User: The target is D-aminoacyl-tRNA deacylase from Mesangiospermae: MRAVVQRVLSASVEVEGRVVSAIGPGLLVLVGVHEADADSDADFICRKVLNMRLFPNENTGKVWDQSVSLRSILTRIVSQFTLYGILKGNKPDFHVAMPPAKAKPFYASLVEKFQRSYSADSVKDGVFGAMMKVSLVNDGPVTMHVDSPSLQVPAQSSNGDDDLLRDGDAGVPTETC

The starting minibinder is: GEPNLDDYEPFYEFERDDNGKITMVDAYFYDDDDNVVYKYVYDAKTGKAYDAKGRELSESLKKQLLRLIREFLQ

Co-folded model of the target and the binder:
């Protein structure tokens, strides 16, 4: 899974001449879904977007200090399969992108994960598969590219996360289910 | 040893009722290698928190967890 994250003063989406979503200061997140993506890839992208420190501390002036969690963030998530574009000469190839029929429910699940992991009021959904006009005012500019970890792990090592859990009460690494 | 949860990257999943009130929180704490090292559940209906083995947390560890959740939601 890929995300392009842009720090914005504002962003809006128009479909058929109508504004269907608008945000003030916050993040615009373009998401590409890979054909082999699983829920763990969505967890990773959601966690990194919510926790990345792209904002200054307004009290100390320290740059790159604050995540989106402390601001009224409208996160506009836009499905963008072209993030998996590979140039064959000058022609883009998108064979590794998740097919639209599978990608639509996966993208909806990702938006729901952002809403559960942050706030329903602070996360604005995308319009999957629509022709969109995206307008933004960059704050900086600041643009981050995030890739979820390699896909060679999730299908065979689903217990790996639990095996690394620690016993918080005993101070001993936890052997968990 | 009780962990200092401030040393880890948090990730939360909130369950809410129809009024938007938090009813449960799944809390994950990641190390610098993106591994989950602690997993907790806070049940807002009972005011109790549990580890991944279903054991109730100590009051001091629960206080750390709730402080971090409140800081995230500010």

All structures and binding effects here are a prediction model's presumably reasonable guesses, not measurements.

Could you tell me how binding shifts, if at all, with Tyr40Phe/Glu56Gln in the binder?

Reply: Tyr40 grazes target Gly168, and Glu56 has no lasting contact. Predicted binding stays about level. Neither new residue engages the target, suggesting that the hydroxyl and charge matter little. The starting design remains the template for further swaps.

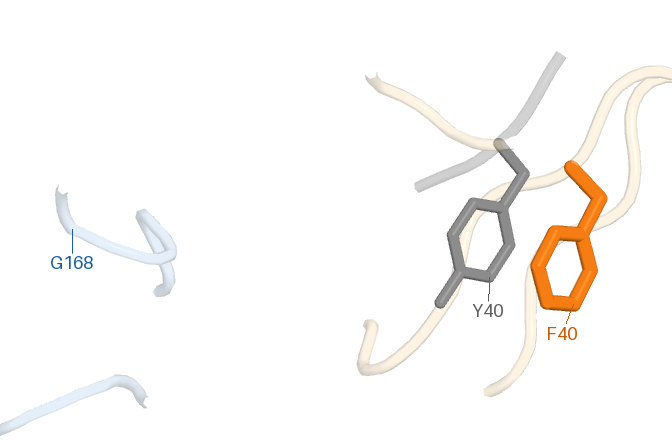
Tyr40Phe near target Gly168, with the old side chain gray, the new one orange and target residues blue. These views use one predicted model apiece and draw its polar contacts as dashes; the text counts only contacts that most of the models share.

User: Assume Asp34Trp/Leu57Arg/Glu71Trp is introduced. Is binding predicted to drop?

Reply: Asp34 rests against target Phe44 and forms salt bridges with Arg47 and Lys48. Leu57 skims target Asp169, while Glu71 has no steady partner. Binding is predicted to drop sharply, and no reliable complex emerges. Taking the acid away from two positive charges is a plausible cause, though all three swaps could contribute. The template stays.

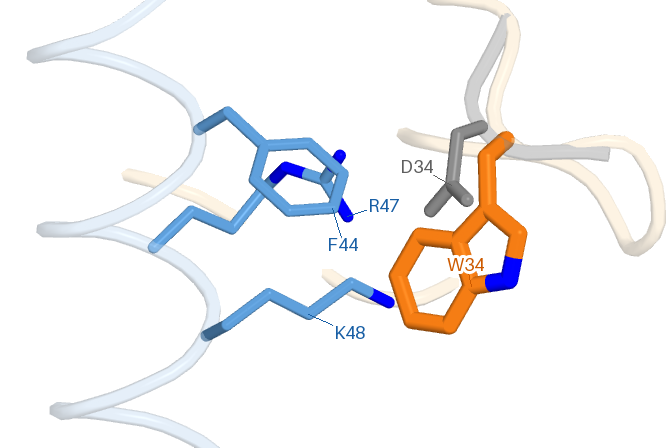
Asp34Trp laid onto the template's pose, beside target Phe44, Arg47 and Lys48.

User: With Phe11Leu/Ala52Tyr, does the binder hold on any differently?

Reply: Phe11, in the first strand, lies against target Cys46, Arg47 and Ser117, and Ala52 brushes target Leu165. The predicted hold is much the same. Leu11 keeps only Arg47, while Tyr52 settles against Leu165, so a gain may offset a loss. Neither swap is kept.

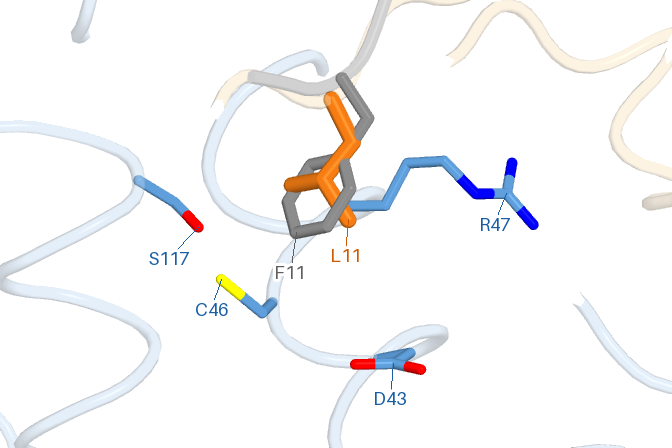
Phe11Leu among target Asp43, Cys46, Arg47 and Ser117.

User: How does binding shift with Phe11Leu/Tyr12Phe?

Reply: Phe11 has those same three partners, and Tyr12's backbone hydrogen-bonds to target Ser117. Predicted binding shifts downward. Phe12 retains that bond, but Leu11 again keeps only Arg47, and the binder moves, losing hydrogen bonds to target Asn51 and Arg166. Leucine's thinner packing may go uncompensated here, though the missing hydroxyl could also matter. The template stands.

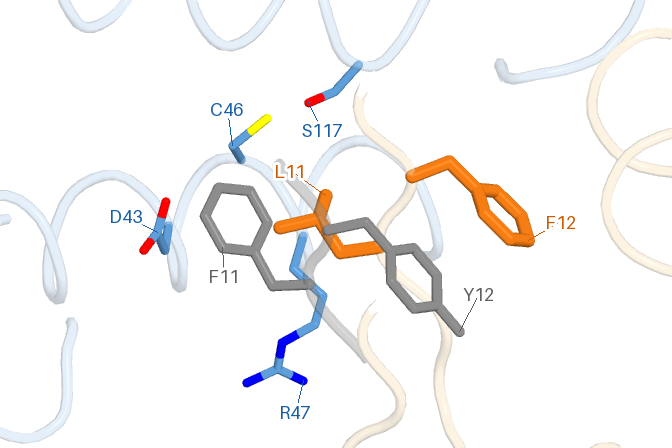
Phe11Leu/Tyr12Phe with target Asp43, Cys46, Arg47 and Ser117.

User: Suppose the trial is Glu9Pro/Phe11Leu/Glu13Met. Is a drop predicted?

Reply: Glu9 forms salt bridges with target Arg47 and Lys48 and a hydrogen bond with Asn51. Phe11 sits as before, and Glu13 pairs with target Lys113 and Arg116. A steep drop is predicted, with no dependable binding arrangement. Both charges vanish and proline may distort the strand, but the causes can't be separated. Nothing carries forward.

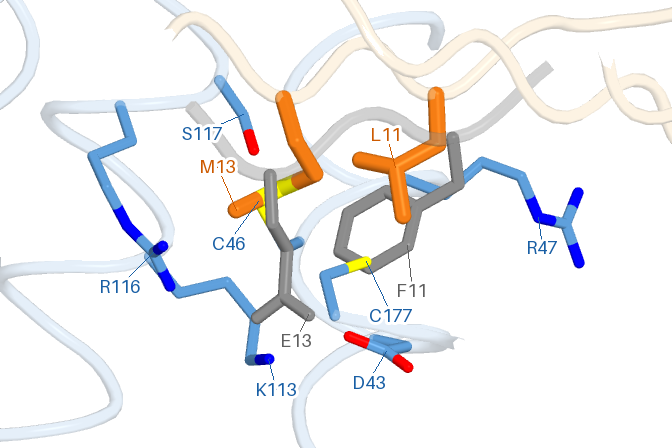
Phe11Leu/Glu13Met with target residues including Asp43, Arg47, Lys113 and Arg116.

User: Does Glu13Phe/Leu73His change the hold?

Reply: Glu13 has its two salt bridges but also sits near the target's negative Asp43. Leu73 lightly touches target Tyr118. The binder is predicted to hold on better. Phe13 lies along target Lys113 and Arg116, binder Phe11 gains contact with Asp43, and His73 still only grazes Tyr118. The ring may relieve repulsion while covering the long carbon stems of lysine and arginine, although neither swap is tested alone. This becomes the template.

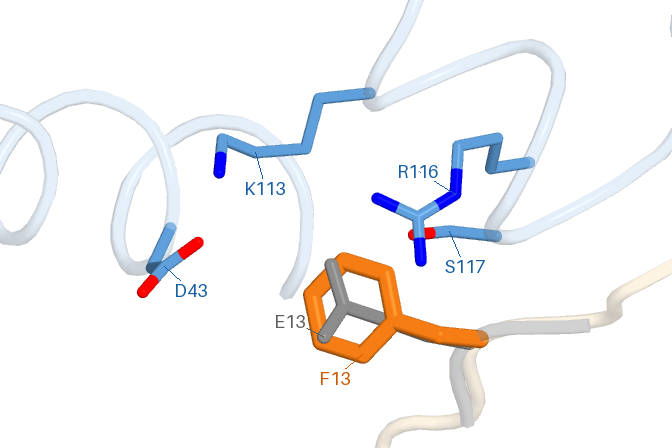
Glu13Phe with target Asp43, Lys113, Arg116 and Ser117.

User: Which way does binding move, if at all, with Phe11Leu/Val36Leu?

Reply: Phe11 now meets target Asp43, Cys46, Arg47 and Ser117, and Val36 leans on target Leu165. Predicted binding moves downward. The binder repositions, Leu11 loses Cys46 and Ser117, and Leu36 just reaches target Leu164. Leucine again seems unable to span the patch that the ring covers, though either swap could be responsible. Both are set aside.

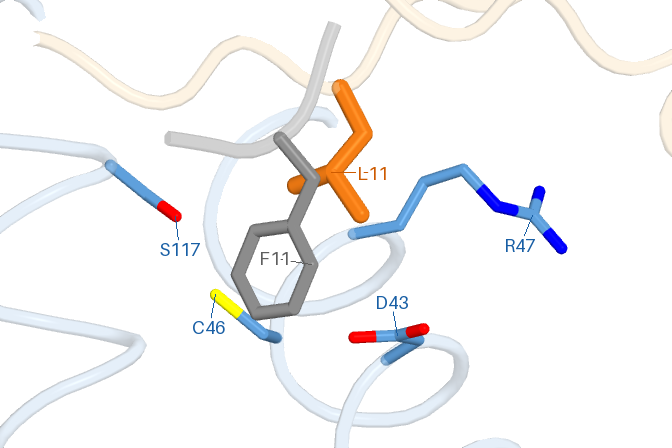
Phe11Leu beside target Asp43, Cys46, Arg47 and Ser117.

User: Assume Phe14Asp/Asp34Trp. Is binding predicted to fall?

Reply: Phe14 shares a backbone hydrogen bond with target Arg116 and rests on Ser117, while Asp34 engages target Phe44, Arg47 and Lys48. Binding is predicted to fall a long way, and the binder can't be placed with confidence. Both trials containing Asp34Trp end like this, which suggests its salt bridges matter without isolating them. The template is unchanged.

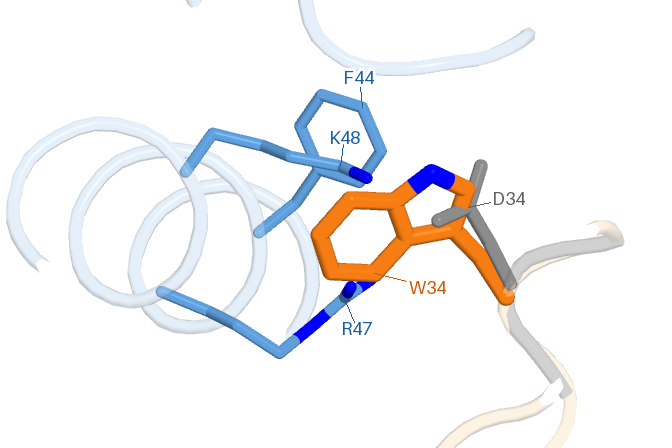
Asp34Trp overlaid on the template's pose, with target Phe44, Arg47 and Lys48.

User: If Asp51Val/Ser58Leu goes in, is the hold any different?

Reply: Asp51 only skims target Ala170, and Ser58 has no regular partner. The predicted hold weakens. Neither replacement engages the target, and the binder moves so that its Val37 and Tyr38 leave target Arg166. The local contacts don't explain why. The template stays.

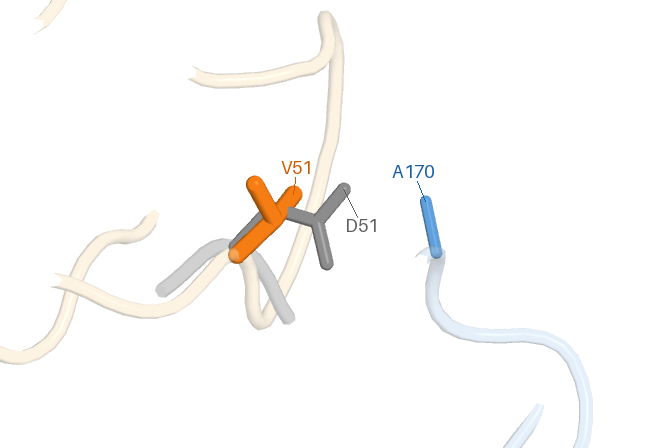
Asp51Val near target Ala170, with the old binder laid onto the new pose.

User: Could you tell me how binding shifts with Phe13Tyr/Glu56Leu?

Reply: Phe13 covers target Lys113 and Arg116, and Glu56 makes no lasting contact. The predicted shift is downward. Tyr13 keeps both partners, adds target Ser117 and hydrogen-bonds to Asp43. However, the binder resettles, and its Glu9 loses the salt bridge to target Lys48. The new bond may come at the expense of the surrounding fit, though Leu56 could contribute. Neither swap is kept.

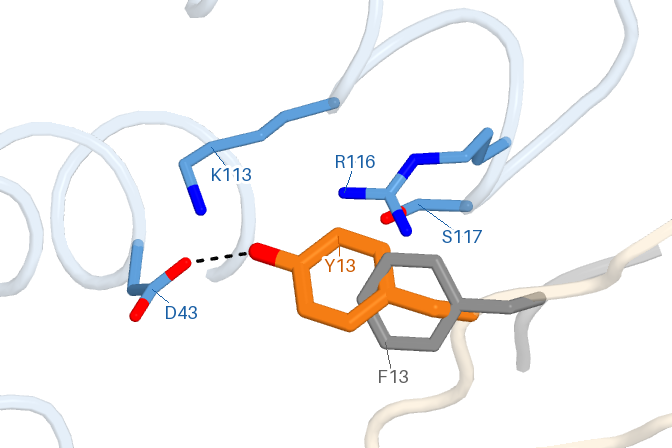
Phe13Tyr with target Asp43, Lys113, Arg116 and Ser117.

User: Assume Glu2Asp/Tyr12Pro/Phe72Trp is introduced. Is binding predicted to drop?

Reply: Glu2 has no steady partner, Tyr12 bonds through its backbone to target Ser117, and Phe72, in the binder's helix, touches target Ser69 and Tyr118. Binding is predicted to rise. Trp72 nestles against target Leu50, Asn51 and Ser69 and hydrogen-bonds to the backbone of Ser117. Pro12 keeps its backbone bond, Asp2 stays free, and the binder shifts, taking its Val37 and Tyr38 off target Arg166. Tryptophan's larger ring and NH donor offer the likeliest explanation, but proline might also stiffen the binder. All three swaps enter the template.

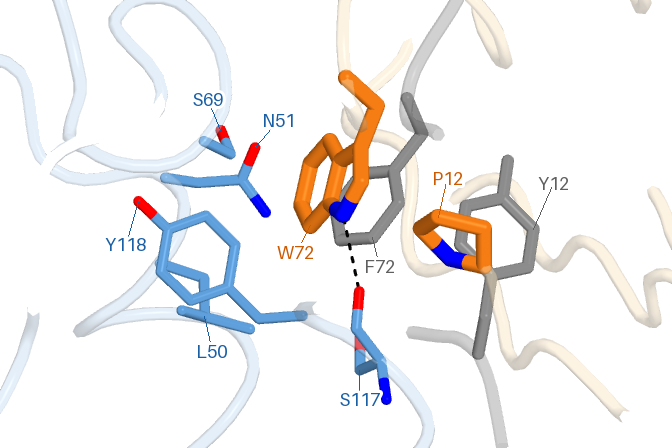
Tyr12Pro/Phe72Trp with target Leu50, Asn51, Ser69, Ser117 and Tyr118.

User: Does the binder hold on differently with Arg16Val/Glu71Ile?

Reply: Arg16 has no stable contact, and Glu71 brushes target Ser69 and Leu70. The binder is predicted to lose much of its hold. It changes position, and neither new residue engages the target. These slight contacts don't account for so large a loss. The template stands.

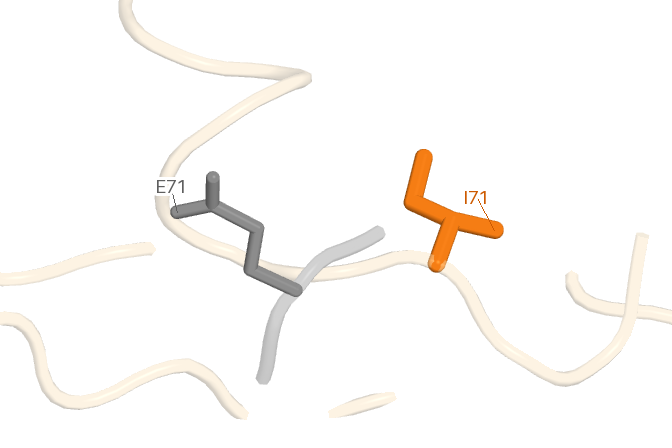
Glu71Ile, with the old binder laid onto the new pose and no target residue close enough to draw.

User: How does binding shift, if at all, with Val36Leu/Lys39Arg?

Reply: In this template, neither Val36 nor Lys39 touches the target consistently. Predicted binding shifts upward. In an adjusted pose, Leu36 meets target Leu165 and Arg39 grazes target Glu175, while binder Tyr8, Val37 and Tyr38 regain target Arg166. The longer leucine may help secure this target loop. It also appears in a losing trial with Phe11Leu, so any benefit may depend on its surroundings or come from Arg39. Both swaps join the template.

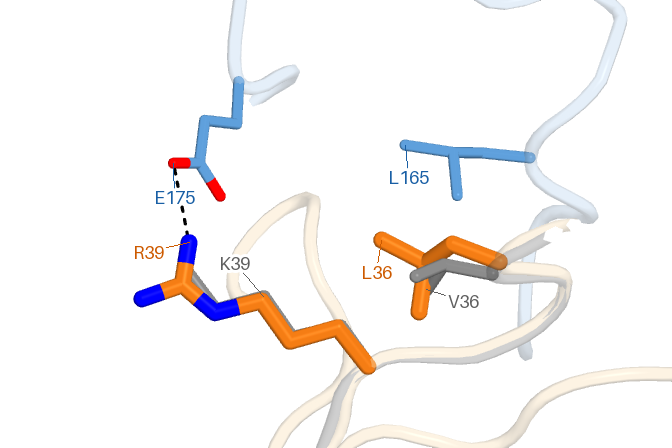
Val36Leu/Lys39Arg near target Leu165 and Glu175, with the old binder laid onto the new pose.

User: Suppose Pro12Phe/His73Leu is made. Is a drop predicted?

Reply: Pro12 and His73 make backbone hydrogen bonds to target Ser117 and Ser72, respectively. A large drop is predicted. Phe12 keeps its bond, but Leu73 merely brushes target Ser72 and Tyr118, and the repositioned binder loses the regained Arg166 contacts. Proline's rigidity or histidine's polarity may help set the pose, and this trial can't say which. Both stay in the template.

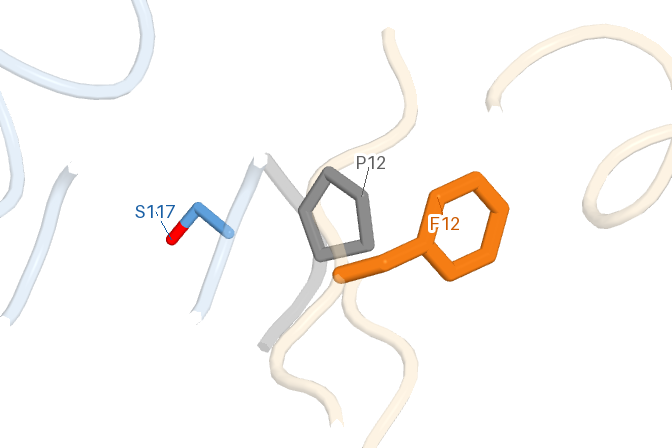
Pro12Phe beside target Ser117.

User: With Ala52Asn/Trp72Thr, does the hold change?

Reply: Ala52 skims target Pro173, while Trp72 spans target Leu50, Asn51 and Ser69 and bonds to Ser117. The predicted hold is far weaker. The binder moves and Asn52 reaches target Leu165, but Thr72 keeps only Ser69. Threonine is probably too small to fill the site, although Asn52 may share the blame. Neither swap is kept.

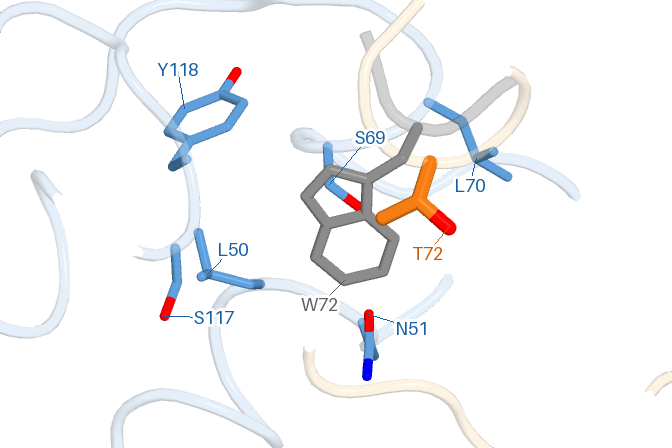
Trp72Thr with target Leu50, Asn51, Ser69, Leu70, Ser117 and Tyr118.

User: Which design comes out best, and what does this target want?

Reply: The best carries Glu2Asp/Tyr12Pro/Glu13Phe/Val36Leu/Lys39Arg/Phe72Trp/Leu73His. It has a confidently modelled interface and is predicted to bind far better than the start.

Its sequence is: GDPNLDDYEPFPFFERDDNGKITMVDAYFYDDDDNLVYRYVYDAKTGKAYDAKGRELSESLKKQLLRLIREWHQ

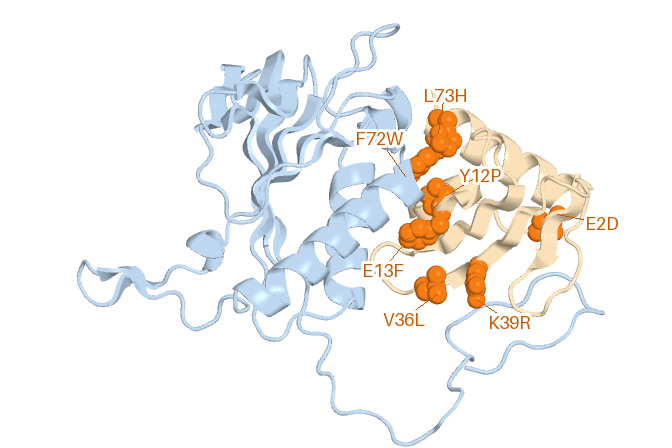
The final complex, with the target pale blue, the binder pale orange and the changed side chains as orange spheres.

The predictions favor acids at binder positions 9 and 34, facing target Arg47 and Lys48, and phenylalanines at 11, 13 and 14 against the target's helices. They favor tryptophan at 72, supplying both bulk and a hydrogen bond, with proline at 12 and histidine at 73. Binder Leu36, Val37 and Tyr38 offer largely nonpolar surface to the target loop at Leu165 and Arg166.

Because the swaps come in groups, each preference is an inference. On that basis, the predictions argue against removing those two acids, shrinking the rings at 11 or 72, putting a charge at 14 or adding a hydroxyl at 13. They also suggest caution with hydrophobic swaps at polar positions that scarcely meet the target, such as 16, 58 and 71.